Researcher: A methionine on a helix of bacterial dihydrofolate reductase sits amid the site this 90-residue minibinder covers.

The target sequence is MVQLKISIIAAIGSNKELGKDNKLLWSIPEDMYHFKQITLGHPVVMGRKTYESIGKPLEGRTNIVLTKDRDFRPEGVFVTHSIPEAISLAESRNATEVFFIGGGDVYHQAIRLADKIYLTVVEGKFEADTYFPDYSEFKNVIVEKSGSYKDYKYKFLELSKI

The starting binder is MKLSELVEFAFEIISIVALSKNEDLKDAVKDFAENVKEDGPSNPEEFLKEVKKLKEKVARIYMSSTKDDDLIIFFYAALDEVIEKLKENQ

Here is the predicted structure of the unmutated complex.
């Protein structure tokens, strides 16, 4: 029986920096393309603050918002109240892969169940108040590809557990 | 590069974007043009603010939509160039 792959996709700085004041630290064109190409056609799971930052449902993807607020019911998304519920919803829609796309609290919860991490690492130190969880268990590097934009140097990594 | 030349360049690329099938993108450039037309072109700090706001909207539109991806990325990069040129003049 085909099992649902649980994946995380994130962009971080060299010290796992994710964001500051509920904003992303970077908008790199190649990373925006990378995110869309990987997630398109798949369910995506995000926290309420991440959804509100995006402002509307991501087209071509099943949008699942994870929140404790049982009165939160925006149009165009599914609302779930736990990670098992979000995974079950993805399974019920015959998904083969589900992507946890942030924010920080969602990443910290999802990493315990994740099979794979799609990680963009932007070289440098950045001021941040939100950090990506420890991912040291993901030792198998499936893909590594370097890039640059303006003064940013970055790598795309695909990581799994051994 | 003079402020007037940067404003002219920005509106030239906006006119190309106005042909997009992406309605959110067209709405964003229309709002920008309305916000800038009275006093933005002669005030580089206010023009920079408006270009930064447009760039943030364009990034969000790219992430959430599926139409005209190549045009949106081109427009984003062009706005980034305008921002860099404005900062060099300060």
């Amino acid at each position: 029986m085909v099992q649902l792959k649980i994946s995380i996709i994130a962009a971080i700085g060299s010290n796992k920096e994710l964001g500051k004041d509920n904003k992303l630290l970077w908008s790199i064109p190649e990373d925006m393309y990378h995110f869309k190409q990987i997630t398109l056609g798949h369910p995506v799971v995000m926290g309420r603050k991440t959804y509100e930052s995006i402002g509307k449902p991501l087209e071509g993807r099943t949008n699942i918002v994870l929140t404790k607020d049982r009165d939160f019911r925006p149009e165009g998304v599914f609302v779930t109240h736990s990670i098992p519920e979000a995974i079950s919803l993805a399974e019920s829609r015959n998904a083969t892969e589900v992507f946890f796309i942030g924010g920080g609290d969602v990443y910290h919860q999802a990493i315990r169940l994740a099979d794979k991490i799609y990680l963009t690492v932007v070289e440098g130190k950045f001021e941040a108040d939100t950090y990506f969880p420890d991912y040291s268990e993901f030792k198998n590097v499936i893909v590594e590809k370097s890039g640059s934009y303006k003064d940013y140097k970055y790598k795309f990594l695909e990581l799994s557990k051994i | 590069m003079k402020l007037s030349e940067l404003v002219e360049f920005a509106f030239e690329i906006i006119s190309i974007v106005a042909l997009s099938k992406n309605e959110d993108l067209k709405d964003a450039v229309k709002d920008f043009a309305e916000n800038v037309k009275e006093d933005g072109p002669s005030n580089p700090e206010e023009f920079l603010k408006e270009v930064k706001k447009l760039k943030e909207k364009v990034a969000r539109i790219y992430m959430s939509s599926t139409k005209d991806d190549d045009l949106i990325i081109f427009f984003y990069a062009a706005l980034d160039e305008v921002i860099e040129k404005l900062k060099e003049n300060q």

What kind of evidence do we have?

Modeller: Every structure and outcome here is computed, with no measured affinity behind it. Each round is compared with the parent sequence, the best design up to that point.

Researcher: Does Tyr62Gln, in the binder's third helix, reduce or raise affinity?

Modeller: It sharply reduces predicted affinity. Tyr62 lies against target Met32, Tyr33 and Lys36, with a backbone hydrogen bond to Lys36. With glutamine, no reliable bound arrangement emerges, which suggests this largely nonpolar patch needs the broad ring.

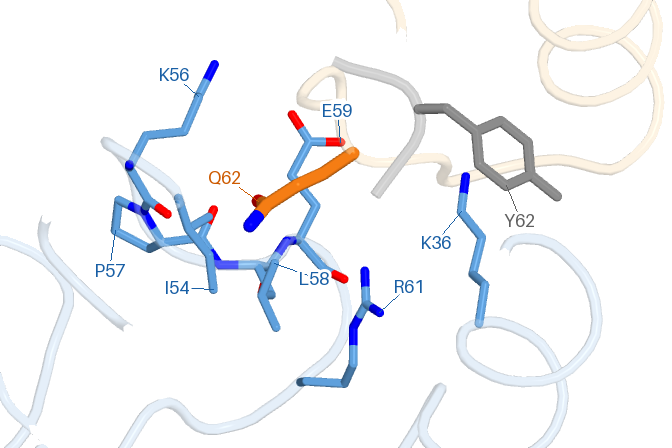
Tyr62Gln laid onto the parent's pose near target Lys36 and Leu58, with the old side chain gray, the new one orange and target residues blue. Here and below, any dashes link polar atoms that lie close in one sampled model; the text counts only contacts that most of the models share.

Researcher: Does Ser64Glu, in the same helix, tend to improve or spoil binding?

Modeller: It is predicted to spoil it. The main-chain hydrogen bond with target Glu59 survives, but packing shifts from target Leu58 to Ile54 and Lys56. A long, charged side chain may fit poorly so close to that loop.

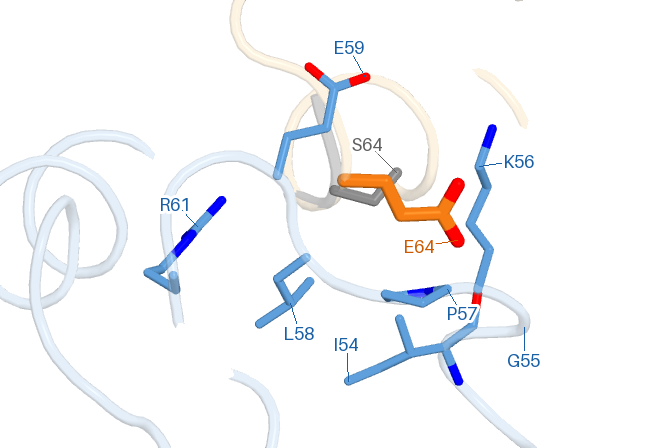
Ser64Glu with target Ile54, Lys56, Leu58 and Glu59.

Researcher: Sort Ser65Arg, in the following loop: stronger binder, weaker binder or no change.

Modeller: Weaker, as modelled. Arginine keeps the backbone hydrogen bond to target Lys36 and adds no contact itself. Binder Arg60 gains packing on target Ser53, but binder Asp69 loses its salt bridge to target Lys36, and binder Ile73 leaves target Pro29. Extra positive charge may be unwelcome near the target's lysines.

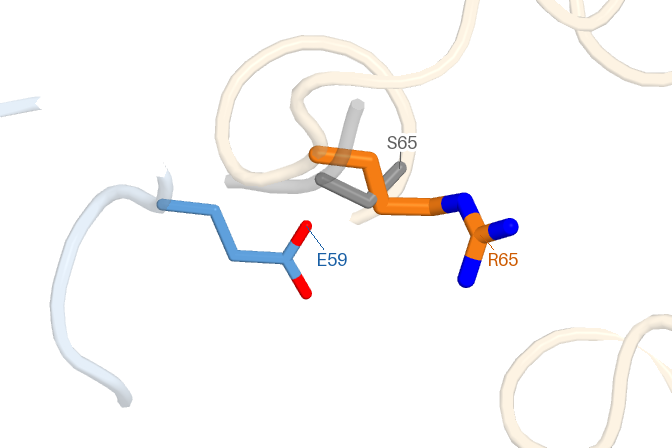
Ser65Arg with target Glu59.

Researcher: Suppose I introduce Ala77Ile in the fourth helix. What happens?

Modeller: Predicted binding increases, and the change joins the parent sequence. Alanine only grazes target Tyr149, whereas isoleucine reaches target Pro29, plausibly burying some of its nonpolar ring.

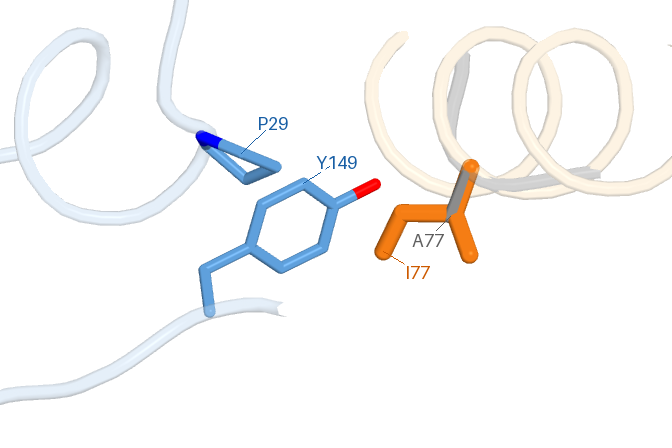
Ala77Ile with target Pro29 and Tyr149.

Researcher: Does Ile77Tyr leave binding better or worse than the parent sequence?

Modeller: Worse, by prediction. Tyrosine touches both target Pro29 and Tyr149, but other contacts shift. Binder Arg60 trades packing on target Ile54 for a hydrogen bond to Ser53, while binder Ser64 and Asp69 lose packing on target Lys56 and Lys36, respectively. The larger ring may nudge the binder out of position.

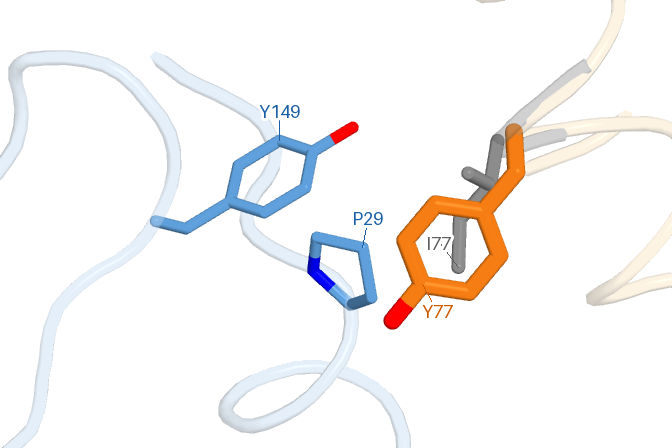
Ile77Tyr with target Pro29 and Tyr149.

Researcher: Does Asp80Tyr, a turn further along, bind more tightly or more loosely?

Modeller: Much more loosely, in the model. Tyrosine still rests on target Tyr149 and Lys150, but aspartate's hydrogen bond to Tyr149 disappears, as does binder Asp69's packing on target Lys36. Packing apparently cannot replace that bond, or the negative charge beside Lys150.

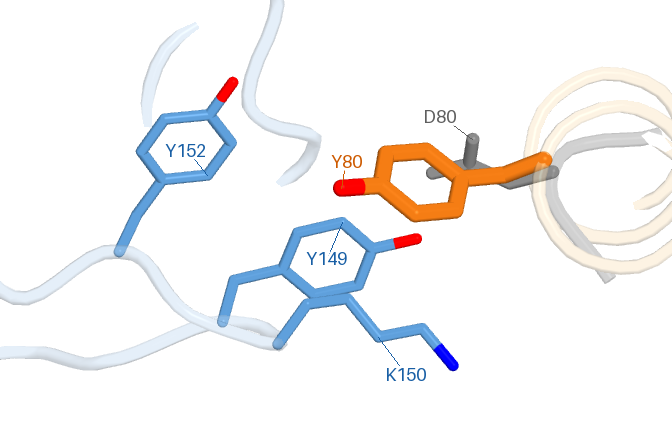
Asp80Tyr with target Tyr149, Lys150 and Tyr152.

Researcher: Does Thr66His, in the binder's loop, reduce or raise affinity?

Modeller: It reduces computed affinity. Both residues pack against target Glu59 and make a backbone hydrogen bond to it, but only threonine adds a side-chain bond. Its short hydroxyl seems better placed than histidine's ring.

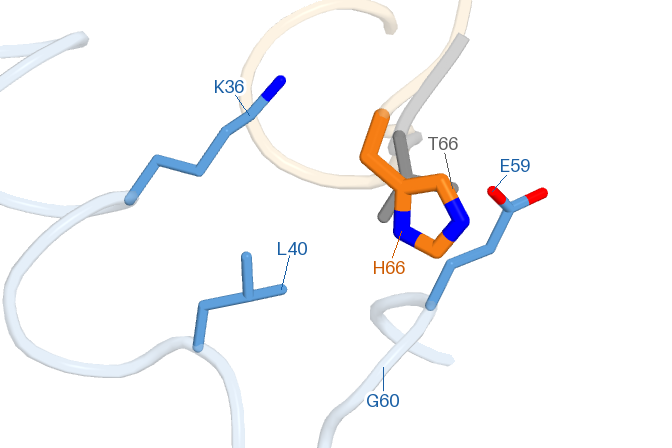
Thr66His with target Lys36, Leu40, Glu59 and Gly60.

Researcher: Is Asp80Ala likely to improve or spoil binding?

Modeller: It is expected to spoil it badly. Alanine loses the hydrogen bond and hardly reaches target Tyr149 or Lys150. Since small and large replacements both suffer, the carboxylate itself probably matters.

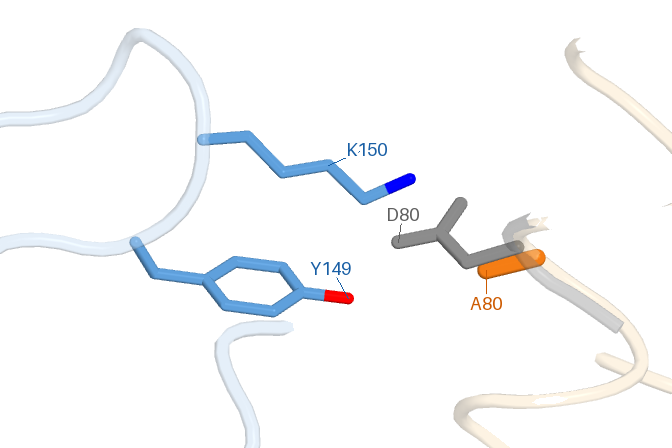
Asp80Ala with target Tyr149 and Lys150.

Researcher: Which bin for Tyr62Glu: stronger, weaker or no change?

Modeller: A far weaker predicted binder. As with glutamine, the model finds no dependable complex. A possible charge pair with target Lys36 apparently cannot make up for the ring's packing on target Met32 and Tyr33.

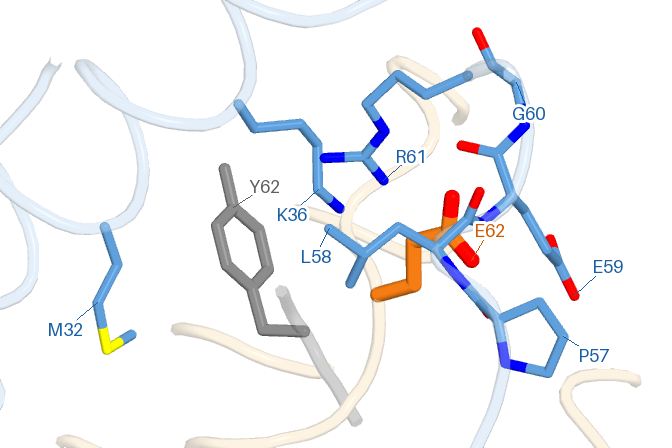
Tyr62Glu laid onto the parent's pose near target Met32, Lys36 and Arg61.

Researcher: What happens if I introduce Ser64Ala?

Modeller: Predicted binding stays put, so the parent keeps serine. Alanine preserves the packing on target Lys56 and Leu58 and the main-chain bond with Glu59, and binder Ala59 picks up target Met32. Given the glutamate result, small size seems to matter more than the hydroxyl.

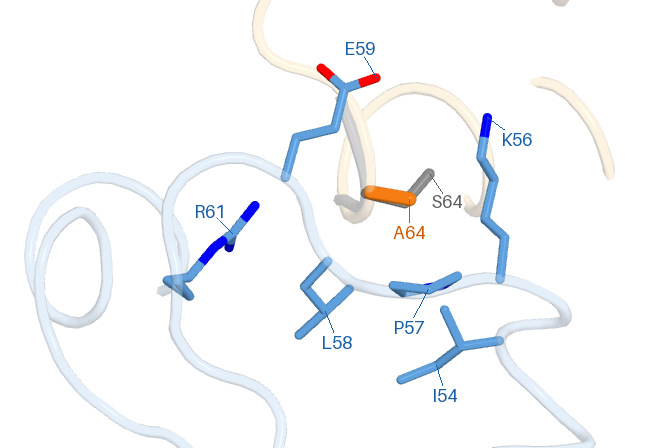
Ser64Ala with target Lys56, Leu58 and Glu59.

Researcher: Is binding better or worse with Leu6Ile/Arg60Tyr/Ser65Asp?

Modeller: Better, as computed, and all three changes carry forward. Binder position 6, in the first helix, has no lasting target contact either way. Tyr60, in the third, extends arginine's packing on target Ile54 to Leu24 and Ser53, a largely nonpolar surface suited to a ring. Asp65 keeps the backbone bond to target Lys36 and adds a salt bridge with Lys56, although it and binder Asp24 now sit near target Glu59's like charge.

Binder Ser64 also gains a backbone bond to target Arg61, while binder Asp69 and Ile77 lose packing on target Lys36 and Pro29, respectively. No single change can be given the credit.

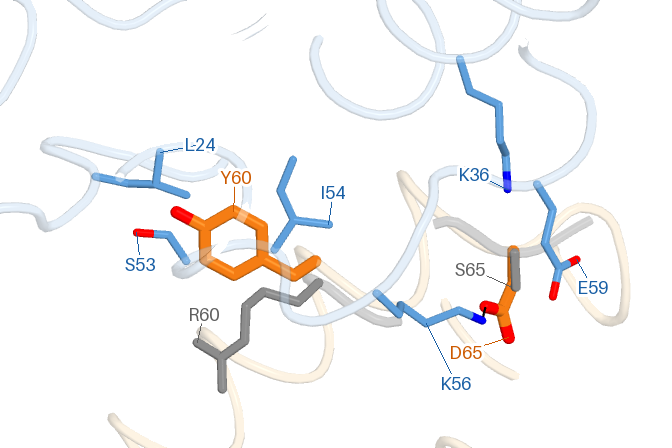
Ser65Asp and Arg60Tyr with target Leu24, Ser53, Ile54, Lys56 and Glu59.

Researcher: Does Ile77Val bind more tightly or more loosely?

Modeller: Neither; it is predicted to bind about as well, and isoleucine stays. In this parent, Ile77 only brushes target Pro29 and Tyr149, so trimming it probably costs little. Valine just skims Tyr149, and binder Glu56 gains packing on target Lys23.

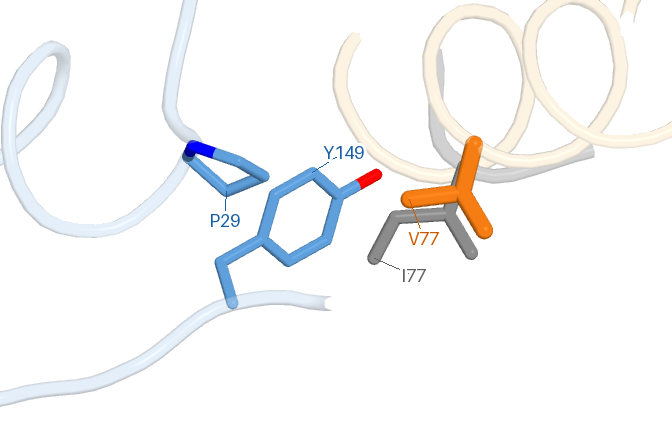
Ile77Val with target Pro29 and Tyr149.

Researcher: Does Tyr62Arg/Ser64Gly/Asp80Gln reduce or raise affinity?

Modeller: It greatly reduces expected affinity, leaving no trustworthy docked structure. The binder gives up both the ring on target Met32 and the carboxylate at target Tyr149, and glycine may loosen its third helix. Earlier rounds make positions 62 and 80 suspects, but the effects cannot be separated.

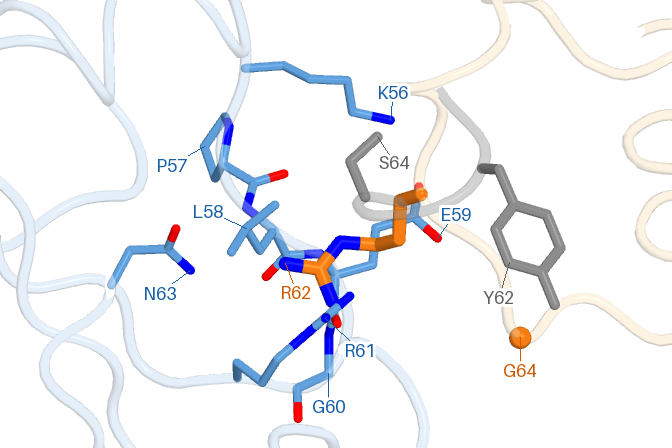
Ser64Gly and Tyr62Arg laid onto the parent's pose near target Lys56, Leu58, Glu59 and Arg61.

Researcher: Does Glu84Tyr, late in the fourth helix, tend to improve or spoil binding?

Modeller: It seems to do neither in the predictions, and is not kept. Glutamate packs and forms a salt bridge with target Lys150, while tyrosine makes no consistent contact. That bridge may be worth little because other binder acids lie nearby.

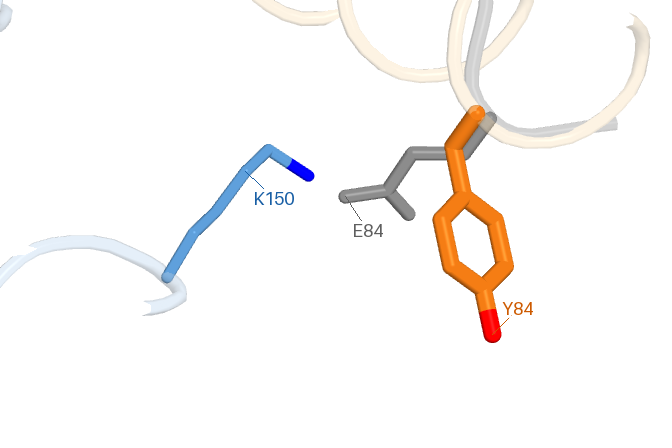
Glu84Tyr with target Lys150.

Researcher: Sort Glu81Asp, in the same helix: stronger, weaker or no change.

Modeller: No real change in modelled binding, so glutamate remains. Aspartate forms a salt bridge with target Lys150, which Glu81 scarcely touches in this parent. Again, one charge pair with this flexible lysine seems to count for little.

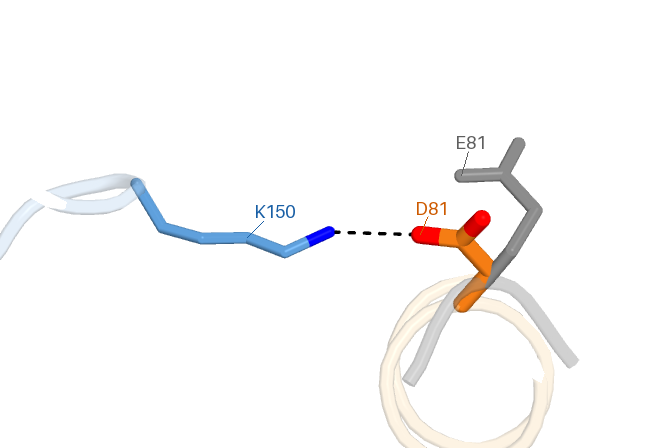
Glu81Asp with target Lys150.

Researcher: And if I introduce Tyr76His, also in the fourth helix?

Modeller: Predicted binding increases, and the change is kept. Histidine retains tyrosine's packing on target Ser27, Pro29 and Met32 and its hydrogen bond to the Ser27 backbone, then adds a bond to that serine's side chain. Binder Glu56 also settles against target Lys23 and Leu24, and binder Ala59 against target Met32. The smaller, polar ring may allow a closer fit.

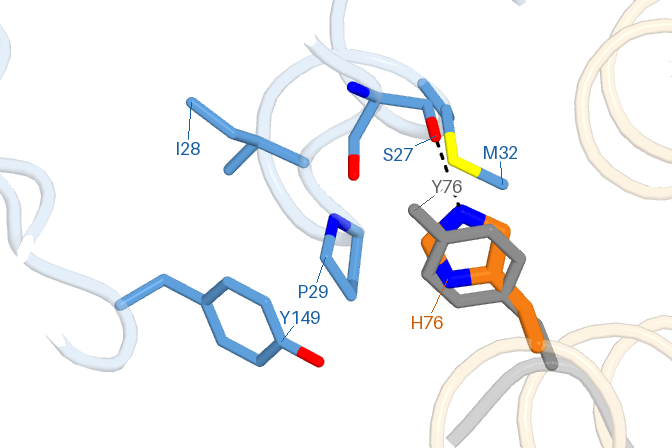
Tyr76His with target Ser27, Pro29 and Met32.

Researcher: Which design comes out best overall?

Modeller: The one carrying Leu6Ile/Arg60Tyr/Ser65Asp/Tyr76His/Ala77Ile. It is predicted to bind far better than the start, with a confidently modelled interface.

Its sequence is MKLSEIVEFAFEIISIVALSKNEDLKDAVKDFAENVKEDGPSNPEEFLKEVKKLKEKVAYIYMSDTKDDDLIIFFHIALDEVIEKLKENQ

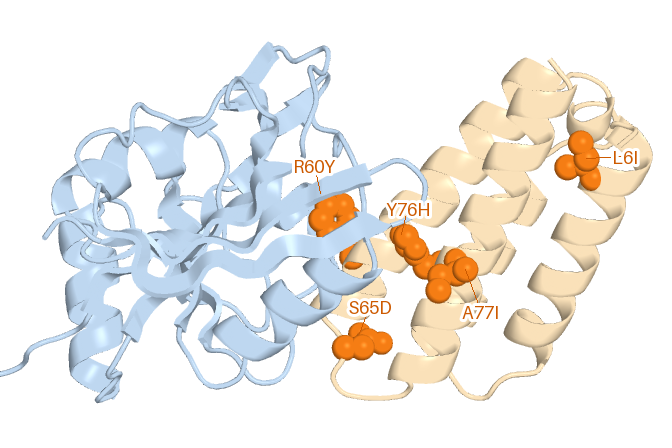
The whole final complex, with the target pale blue, the binder pale orange and side chains that differ from the start as orange spheres.

Researcher: What does this target want from a binder?

Modeller: Above all, the predictions favor binder Tyr62 against target Met32, Tyr33 and Lys36, and binder Asp80 hydrogen-bonded to target Tyr149. Along the target loop bearing Glu59, they favor a small residue at binder position 64 and threonine at 66. In the fourth helix, they favor histidine at 76 for target Ser27, and a medium-sized branched residue at 77 near target Pro29. Binder Tyr60 and Asp65 are favored only as part of a joint change, while individual salt bridges from positions 81 and 84 look optional.

The predictions argue against giving up the binder's ring at 62 or carboxylate at 80, and against glutamate at 64, arginine at 65, histidine at 66 or tyrosine at 77.